Minibinder design against a Verrucomicrobiae plasmid stabilization protein

The target is a plasmid stabilization protein from Verrucomicrobiae, or possibly one domain of it.

Target sequence: MTYEFHPAAEQEYADAAHWYEDQVEGLGGRFAAAIGQAVMSILKEPGRFQHLGDGLRVFRLNRWPYKLYYGYDQGGSHIRIVCVMHQKRQPEYWMERLRR

Starting binder: MSKKEKKRRRKRFKRFLKKNLKPILKAQVEVFQAAKRGDKKEILKALAKFAKTLADQFESAEPEDKELFLKIVRGELPFLLNFLSYVKSILRR

Co-folded model of the target and the binder:
Amino acid sequence: MTYEFHPAAEQEYADAAHWYEDQVEGLGGRFAAAIGQAVMSILKEPGRFQHLGDGLRVFRLNRWPYKLYYGYDQGGSHIRIVCVMHQKRQPEYWMERLRR
Amino acid sequence: MSKKEKKRRRKRFKRFLKKNLKPILKAQVEVFQAAKRGDKKEILKALAKFAKTLADQFESAEPEDKELFLKIVRGELPFLLNFLSYVKSILRR
């Protein structure tokens, strides 16, 4: 089982981590660790989390107001993280990432 | 906190995240991937790589980043212990 981040999702991850670090020293690193934990949970059971259709799924972080949207074909061997999104944002802005 | 201090912290953290923290998190994920495959030899090899990565990144980090590193580890200790417990359970099979 392999994984990757869409470049825009990689930037969202970094931006969020920087934002948390600006608030409290060390908090950005804890956010980065939480993203790593989420990736491991997805890799463990990629078909367990909420299915949104067409292989698209969402993982909600427990202690952070963020979601990870990811693509996974059932029985496949690859995960693509397409968005690292604050829970208050609307999903429409990243849907184009699925078409390209 | 002053505007100048925020800019300095952001620059330091950007370097720390890219250079020190991301490699450690990647090595941790690799241990988990090996554990999912269930090959004890591969798990032990990945654990050794993770421990070496952790030590190397901590030793090479700037002094201020060492303090930041310890602060992060302290805050994430419950998850780390839970992760190691999971890996241990696979090795005992």

All structures and binding effects described here, however reasonable they look, are computed rather than measured.

The first step makes three mutations in the binder: R10→N, Q28→W and I72→Y. R10 forms a salt bridge with target D22, while Q28 and I72 rest against target M40 and G29. The variant is predicted to bind much more weakly than the parent sequence, here the starting binder. No reliable pose emerges, but asparagine cannot supply the salt bridge, and the two large rings may not fit.

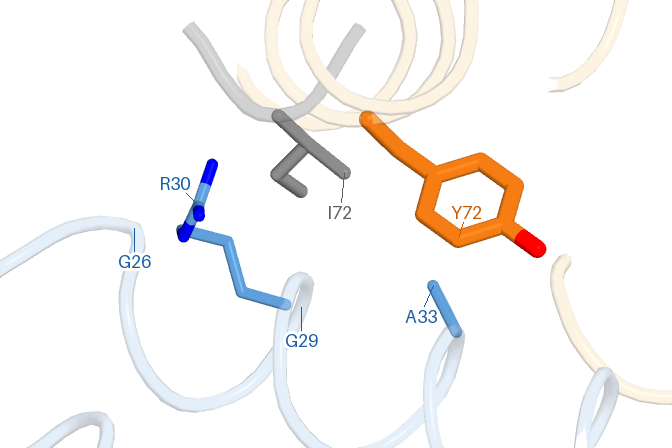
I72→Y near G29, R30 and A33, with the old side chain gray, the new one orange and target residues blue. The close-ups each come from a single predicted structure, whose polar contacts are dashed; the discussion ignores those that don't recur across predictions.

F32→M and K36→Y alter the binder's first helix. F32 lies against target M40, L43 and K44, and K36 hydrogen bonds to the backbone of the latter two. The predicted effect is negative, and the complex cannot be placed with confidence. Losing a broad aromatic face or the lysine's hydrogen bonds could be responsible.

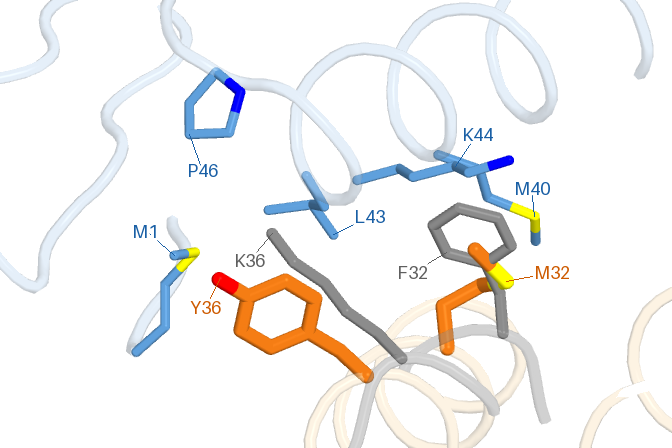
F32→M and K36→Y beside target M40, L43 and K44.

K6→E and K71→R replace binder lysines that only graze the target, at D22 and at E25 and G26 respectively. This pair is predicted to bind far more weakly, with no dependable pose. Such marginal contacts do not explain the loss, though a glutamate near target D22 could be repelled.

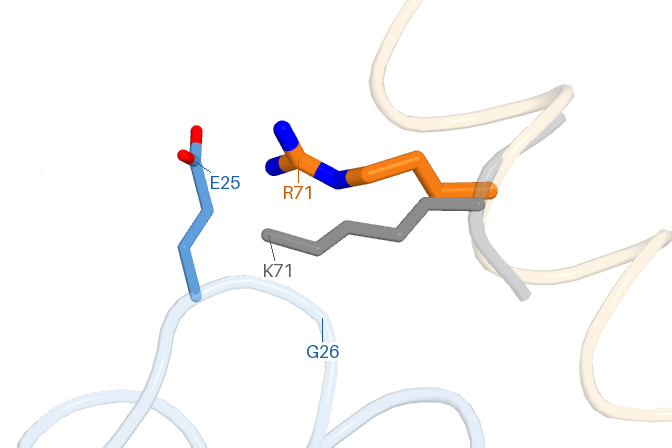
K71→R near target E25 and G26, overlaid on the parent's pose.

Next come L21→I and K22→A. Binder L21 touches target G29, and K22 pairs with target E10 while leaning on target Y13. Weaker binding is predicted, and the pose is uncertain. Alanine can make no salt bridge, and the branched isoleucine may suit the helix less well.

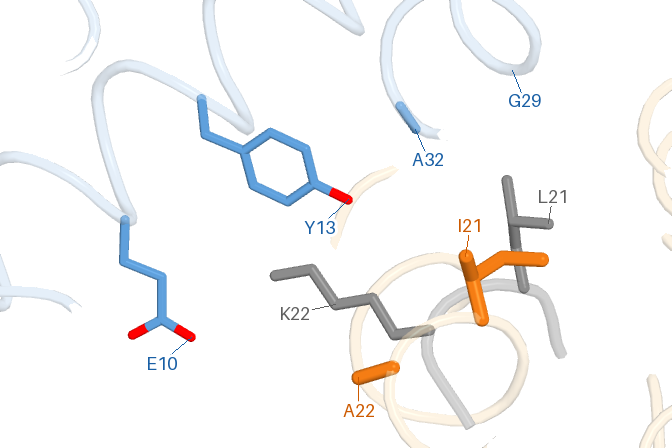
K22→A and L21→I with target E10, Y13 and G29.

In the binder's third helix, L68→F changes a residue resting on target E25, and K71→I changes one at the fringe of that loop. The predicted effect is negative. Without a trustworthy pose the cause is unclear, but extra hydrophobic bulk may sit poorly beside an acidic side chain.

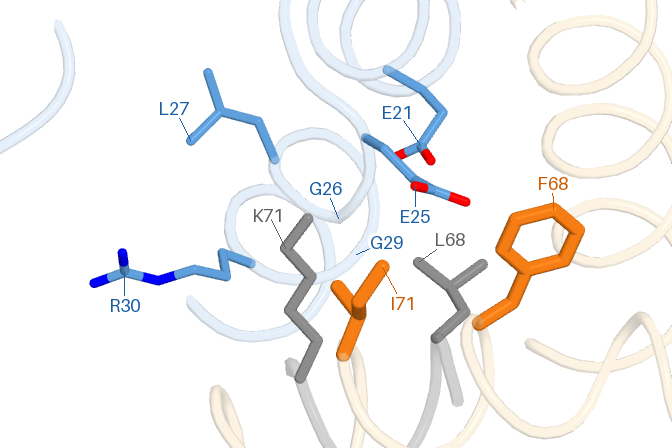
K71→I and L68→F around target E25 and G26, overlaid on the parent's pose.

I72→L and F83→L put leucine at the binder positions facing target G29 and M40. The result is predicted to bind more weakly and has no well-defined pose. Both sites stay hydrophobic, so shape or reach may matter here.

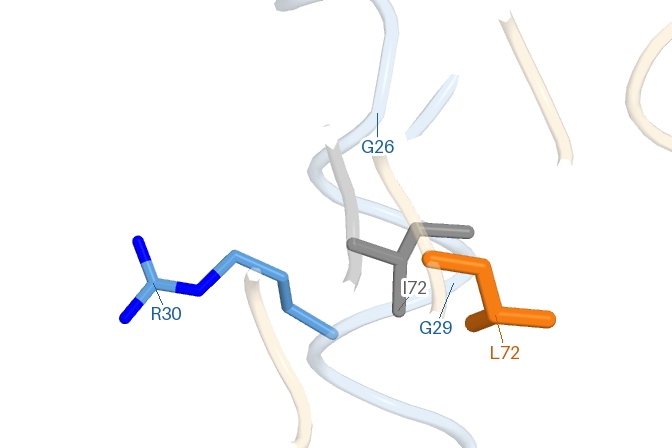
I72→L near target G26, G29 and R30, overlaid on the parent's pose.

The following step combines L21→N, I72→M and Y86→W. Binder L21 and I72 both meet target G29, while Y86 just brushes target K44. The predicted effect is strongly negative. No convincing complex is found, so the loss cannot be traced to one mutation.

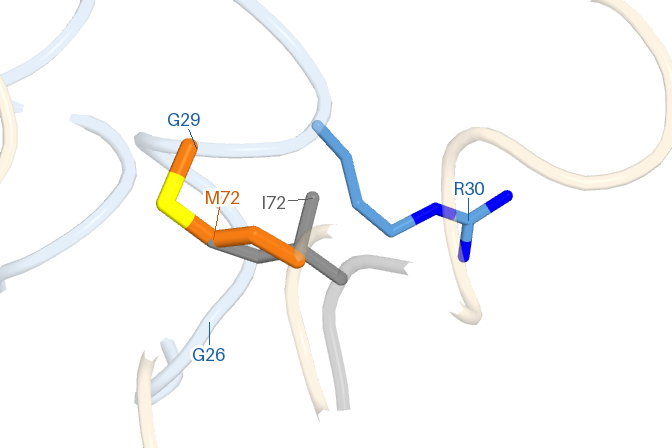
I72→M near target G26, G29 and R30, overlaid on the parent's pose.

K36→Y returns, now with L68→S. Binder K36 bonds to the backbone of target L43 and K44, and L68 contacts target E25. Binding is predicted to be weaker, again without a settled pose. Both variants with tyrosine at 36 lose ground, suggesting that lysine serves those backbone carbonyls better, though neither isolates the mutation.

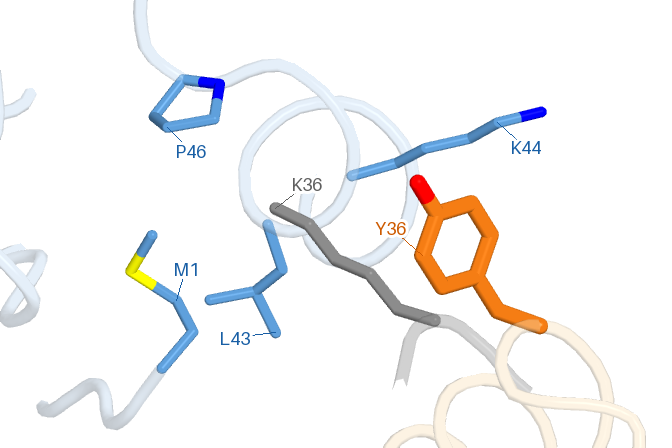
K36→Y beside target L43, K44 and P46.

F13→Y is paired with Q33→F. Binder F13 spreads over target A17, H18, E21, G28 and G29, and Q33 hydrogen bonds to the backbone of target M1. The variant is predicted to bind much more weakly. Its pose is unresolved, but phenylalanine at 33 has no side-chain group to make that hydrogen bond.

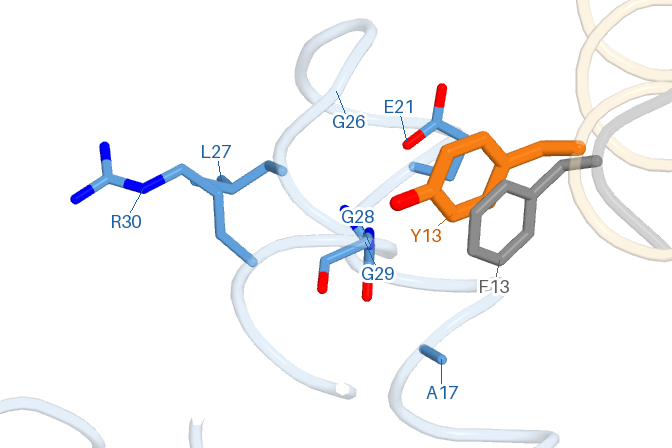
F13→Y among target A17, E21, G28 and G29, overlaid on the parent's pose.

Another step brings together R9→N, F13→L and F32→W. Binder R9 bonds to the backbone of target E21 and D22, while F13 and F32 cover the patches around target A17 and M40. A large negative effect is predicted, with no credible pose. Shortening two side chains and enlarging a third may spoil the fit at both ends of the interface.

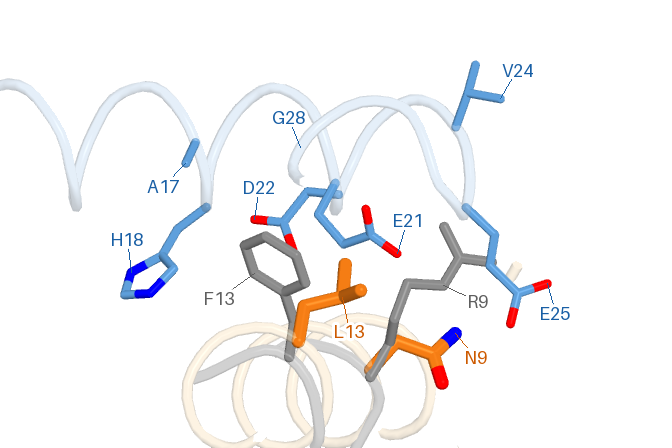
F13→L and R9→N near target A17, H18, E21 and D22, overlaid on the parent's pose.

K14→I and L17→F fall one helical turn apart. Binder K14 lies against target H18, and L17 makes only glancing contact with target A17, H18 and A32. This variant is predicted to bind far more tightly and becomes the parent sequence. I14 now sits on target A14, and F17 settles against target Y13, A14, A17 and A32. The small alanines probably leave a shallow hydrophobic surface that these side chains cover well, although their separate shares are unknown. Nearby, binder R10 gains a salt bridge to target D15 and K18 a hydrogen bond to target Q11, while binder F13 and L21 draw away from target G29.

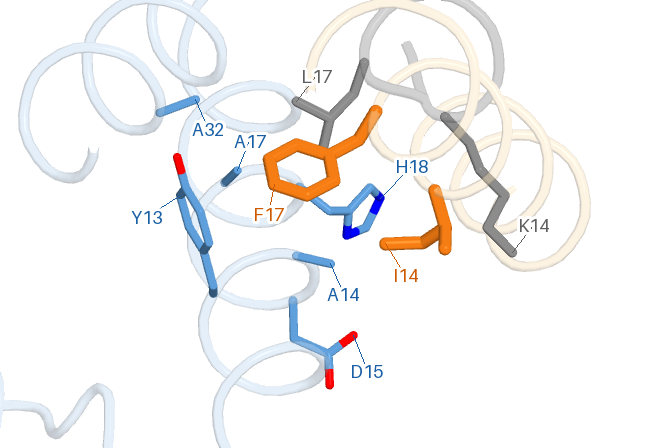
L17→F and K14→I against target Y13, A14, A17 and A32.

On this new parent come R10→H and Q28→N. Binder R10 pairs with target D15 and lies along H18, and Q28 scarcely reaches target M40. The predicted effect is strongly negative. H10 still touches target H18 but offers D15 only a hydrogen bond, while N28 contacts M40. Trading a charged pair for a probably neutral one is the likelier cause.

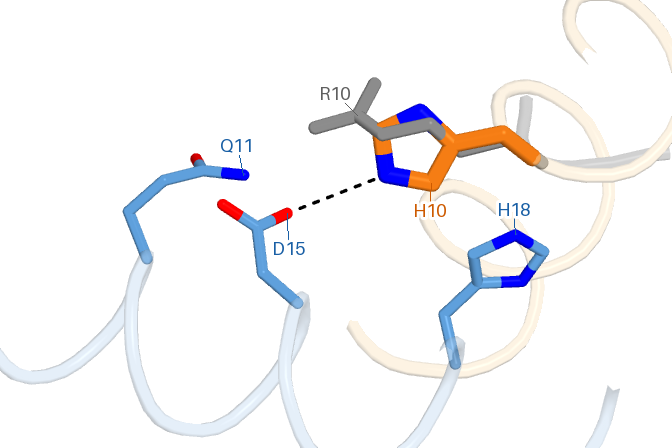
R10→H with target Q11, D15 and H18.

E76→L and F79→L lie in the third helix, where binder E76 rests on target R30 and A33, and F79 skims target Q37. The pair is predicted to bind more weakly. L76 meets target G29 and A33, and L79 also meets A33. Removing a negative charge near target R30, or the aromatic ring, may outweigh this new packing.

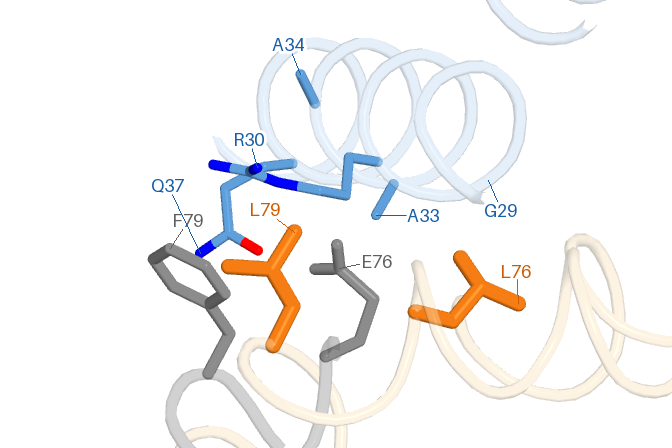
E76→L and F79→L facing target G29, R30, A33 and Q37.

F13→Y is tried again, with K22→R. Binder F13 covers target A17, H18 and E21, and K22 forms a salt bridge with target E10. Tighter binding is predicted, and both mutations enter the parent sequence. Binder Y13 keeps the same partners, while R22 preserves the salt bridge and also reaches target Y13, perhaps through its broader guanidinium group. Binder K71 gains contact with target G26. The earlier loss with F13→Y may therefore reflect Q33→F or the different background.

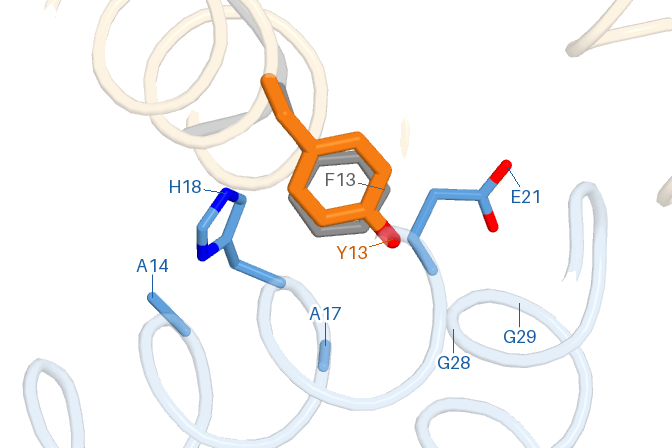
F13→Y beside target A17, H18 and E21.

The next mutations are Y13→W, F17→A and I72→T. Binder Y13 lies on target A17, H18 and E21, F17 on the alanine-rich patch, and I72 on G29. The variant is predicted to bind far more weakly and finds no reliable pose. Stripping the ring from position 17 plausibly uncovers the patch, though the other mutations may contribute.

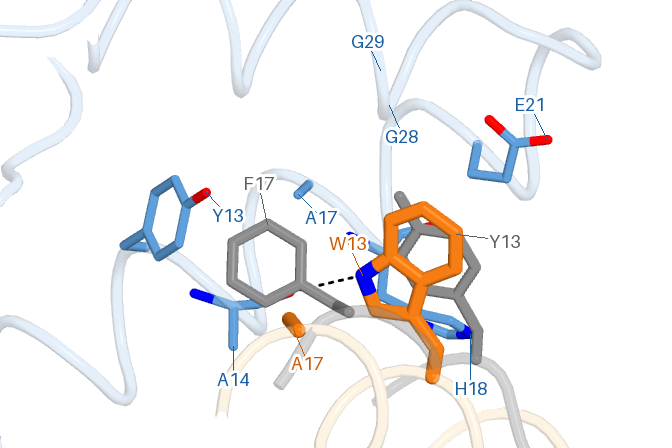
Y13→W and F17→A near target Y13, A14, A17 and H18.

K71→A is combined with F79→L. In this parent, binder K71 makes a salt bridge and a backbone hydrogen bond with target E25, and F79 contacts target Q37 and M40. The predicted effect is large and negative. A71 hardly meets the target, and L79 touches target A33 and Q37 but not M40. Binder F17 and L25 also lose target A32. Both variants with L79 fare worse, hinting that the ring's reach matters.

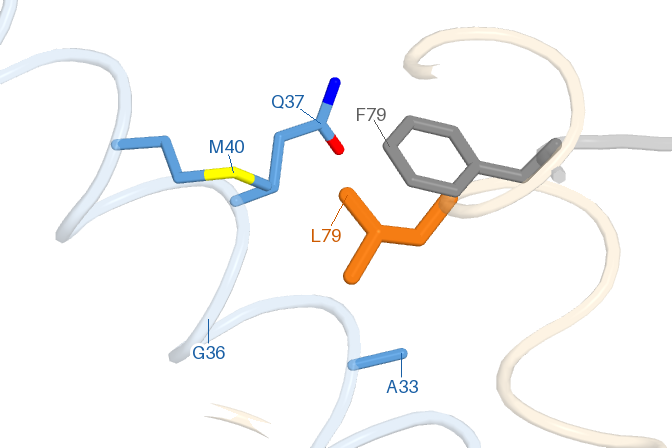
F79→L alongside target A33, Q37 and M40.

R10→Q, I14→K and K18→P run along one face of the first helix, where the old residues engage target D15 and H18, A14, and Q11 respectively. Much weaker binding is predicted, and no pose is convincing. The mutations remove a charged partner for D15, put a charge over an alanine and insert a proline that probably distorts the helix.

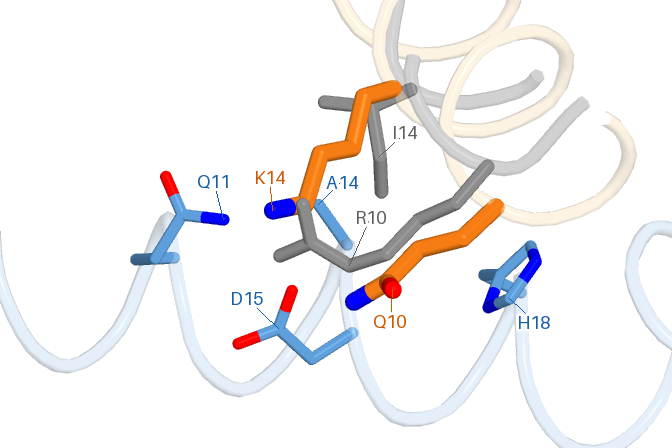
R10→Q and I14→K near target A14, D15 and H18, overlaid on the parent's pose.

L21→N, K71→A and I72→F are then made together. Binder L21 only grazes target G29 and A32, K71 bonds to target E25, and I72 rests on G29. The predicted effect is positive, and all three are kept. N21 hydrogen bonds to target Y13, A71 lies against E25, and F72 covers both G29 and A32. Glycine's lack of a side chain probably lets the ring lie close, and the new contacts may offset the lost lysine bonds. N21 and A71 each appeared in a losing variant, as did the similar Y72, so the benefit may depend on the combination.

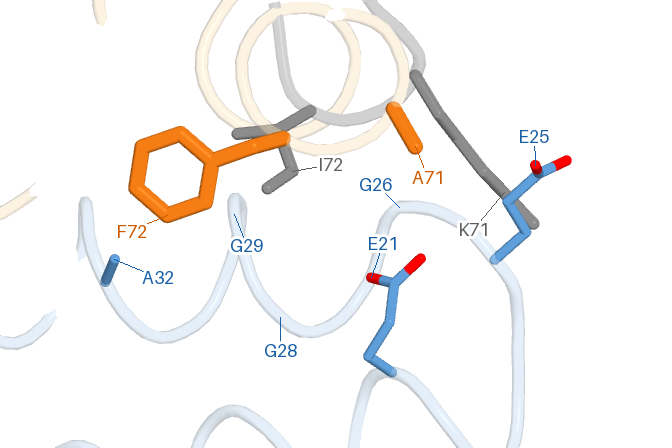
K71→A and I72→F near target E25, G29 and A32, with the old binder overlaid on the new pose.

This variant is the best overall. It carries F13→Y, K14→I, L17→F, L21→N, K22→R, K71→A and I72→F, has a confidently modelled interface, and is predicted to bind far more tightly than the starting binder.

Final binder: MSKKEKKRRRKRYIRFFKKNNRPILKAQVEVFQAAKRGDKKEILKALAKFAKTLADQFESAEPEDKELFLAFVRGELPFLLNFLSYVKSILRR

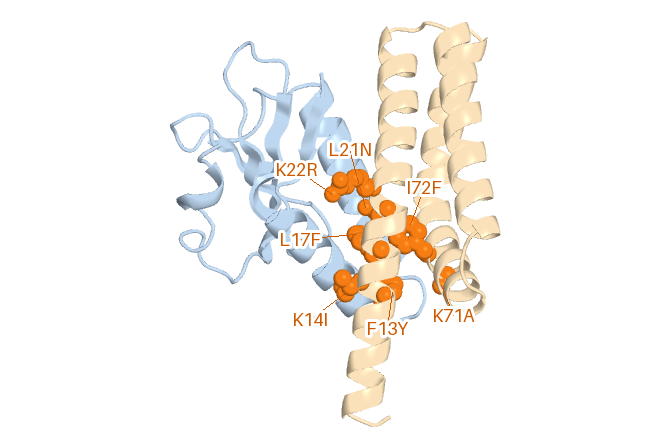
The final complex, with the target pale blue, the binder pale orange and side chains that differ from the start as orange spheres.

The predictions favor hydrophobic cover for the target's small residues: isoleucine at binder 14 over target A14, and aromatic rings at binder 13, 17 and 72 over target A17, G29 and A32. Binder F32 and F79 flank target M40, and L25 and V29 meet target Y3. Around this core, the favored design sets arginines at 10, 22 and 74 against target D15, E10 and E25. It also has hydrogen-bonding side chains at 18, 21 and 33 for target Q11, Y13 and the M1 backbone.

The models disfavor variants that remove the positive charge at binder 10 or 22, shrink the rings at 13, 17 or 79, replace F32, put tyrosine at 36 or introduce proline into the first helix. Every step changes several residues, so these preferences are inferred from combinations.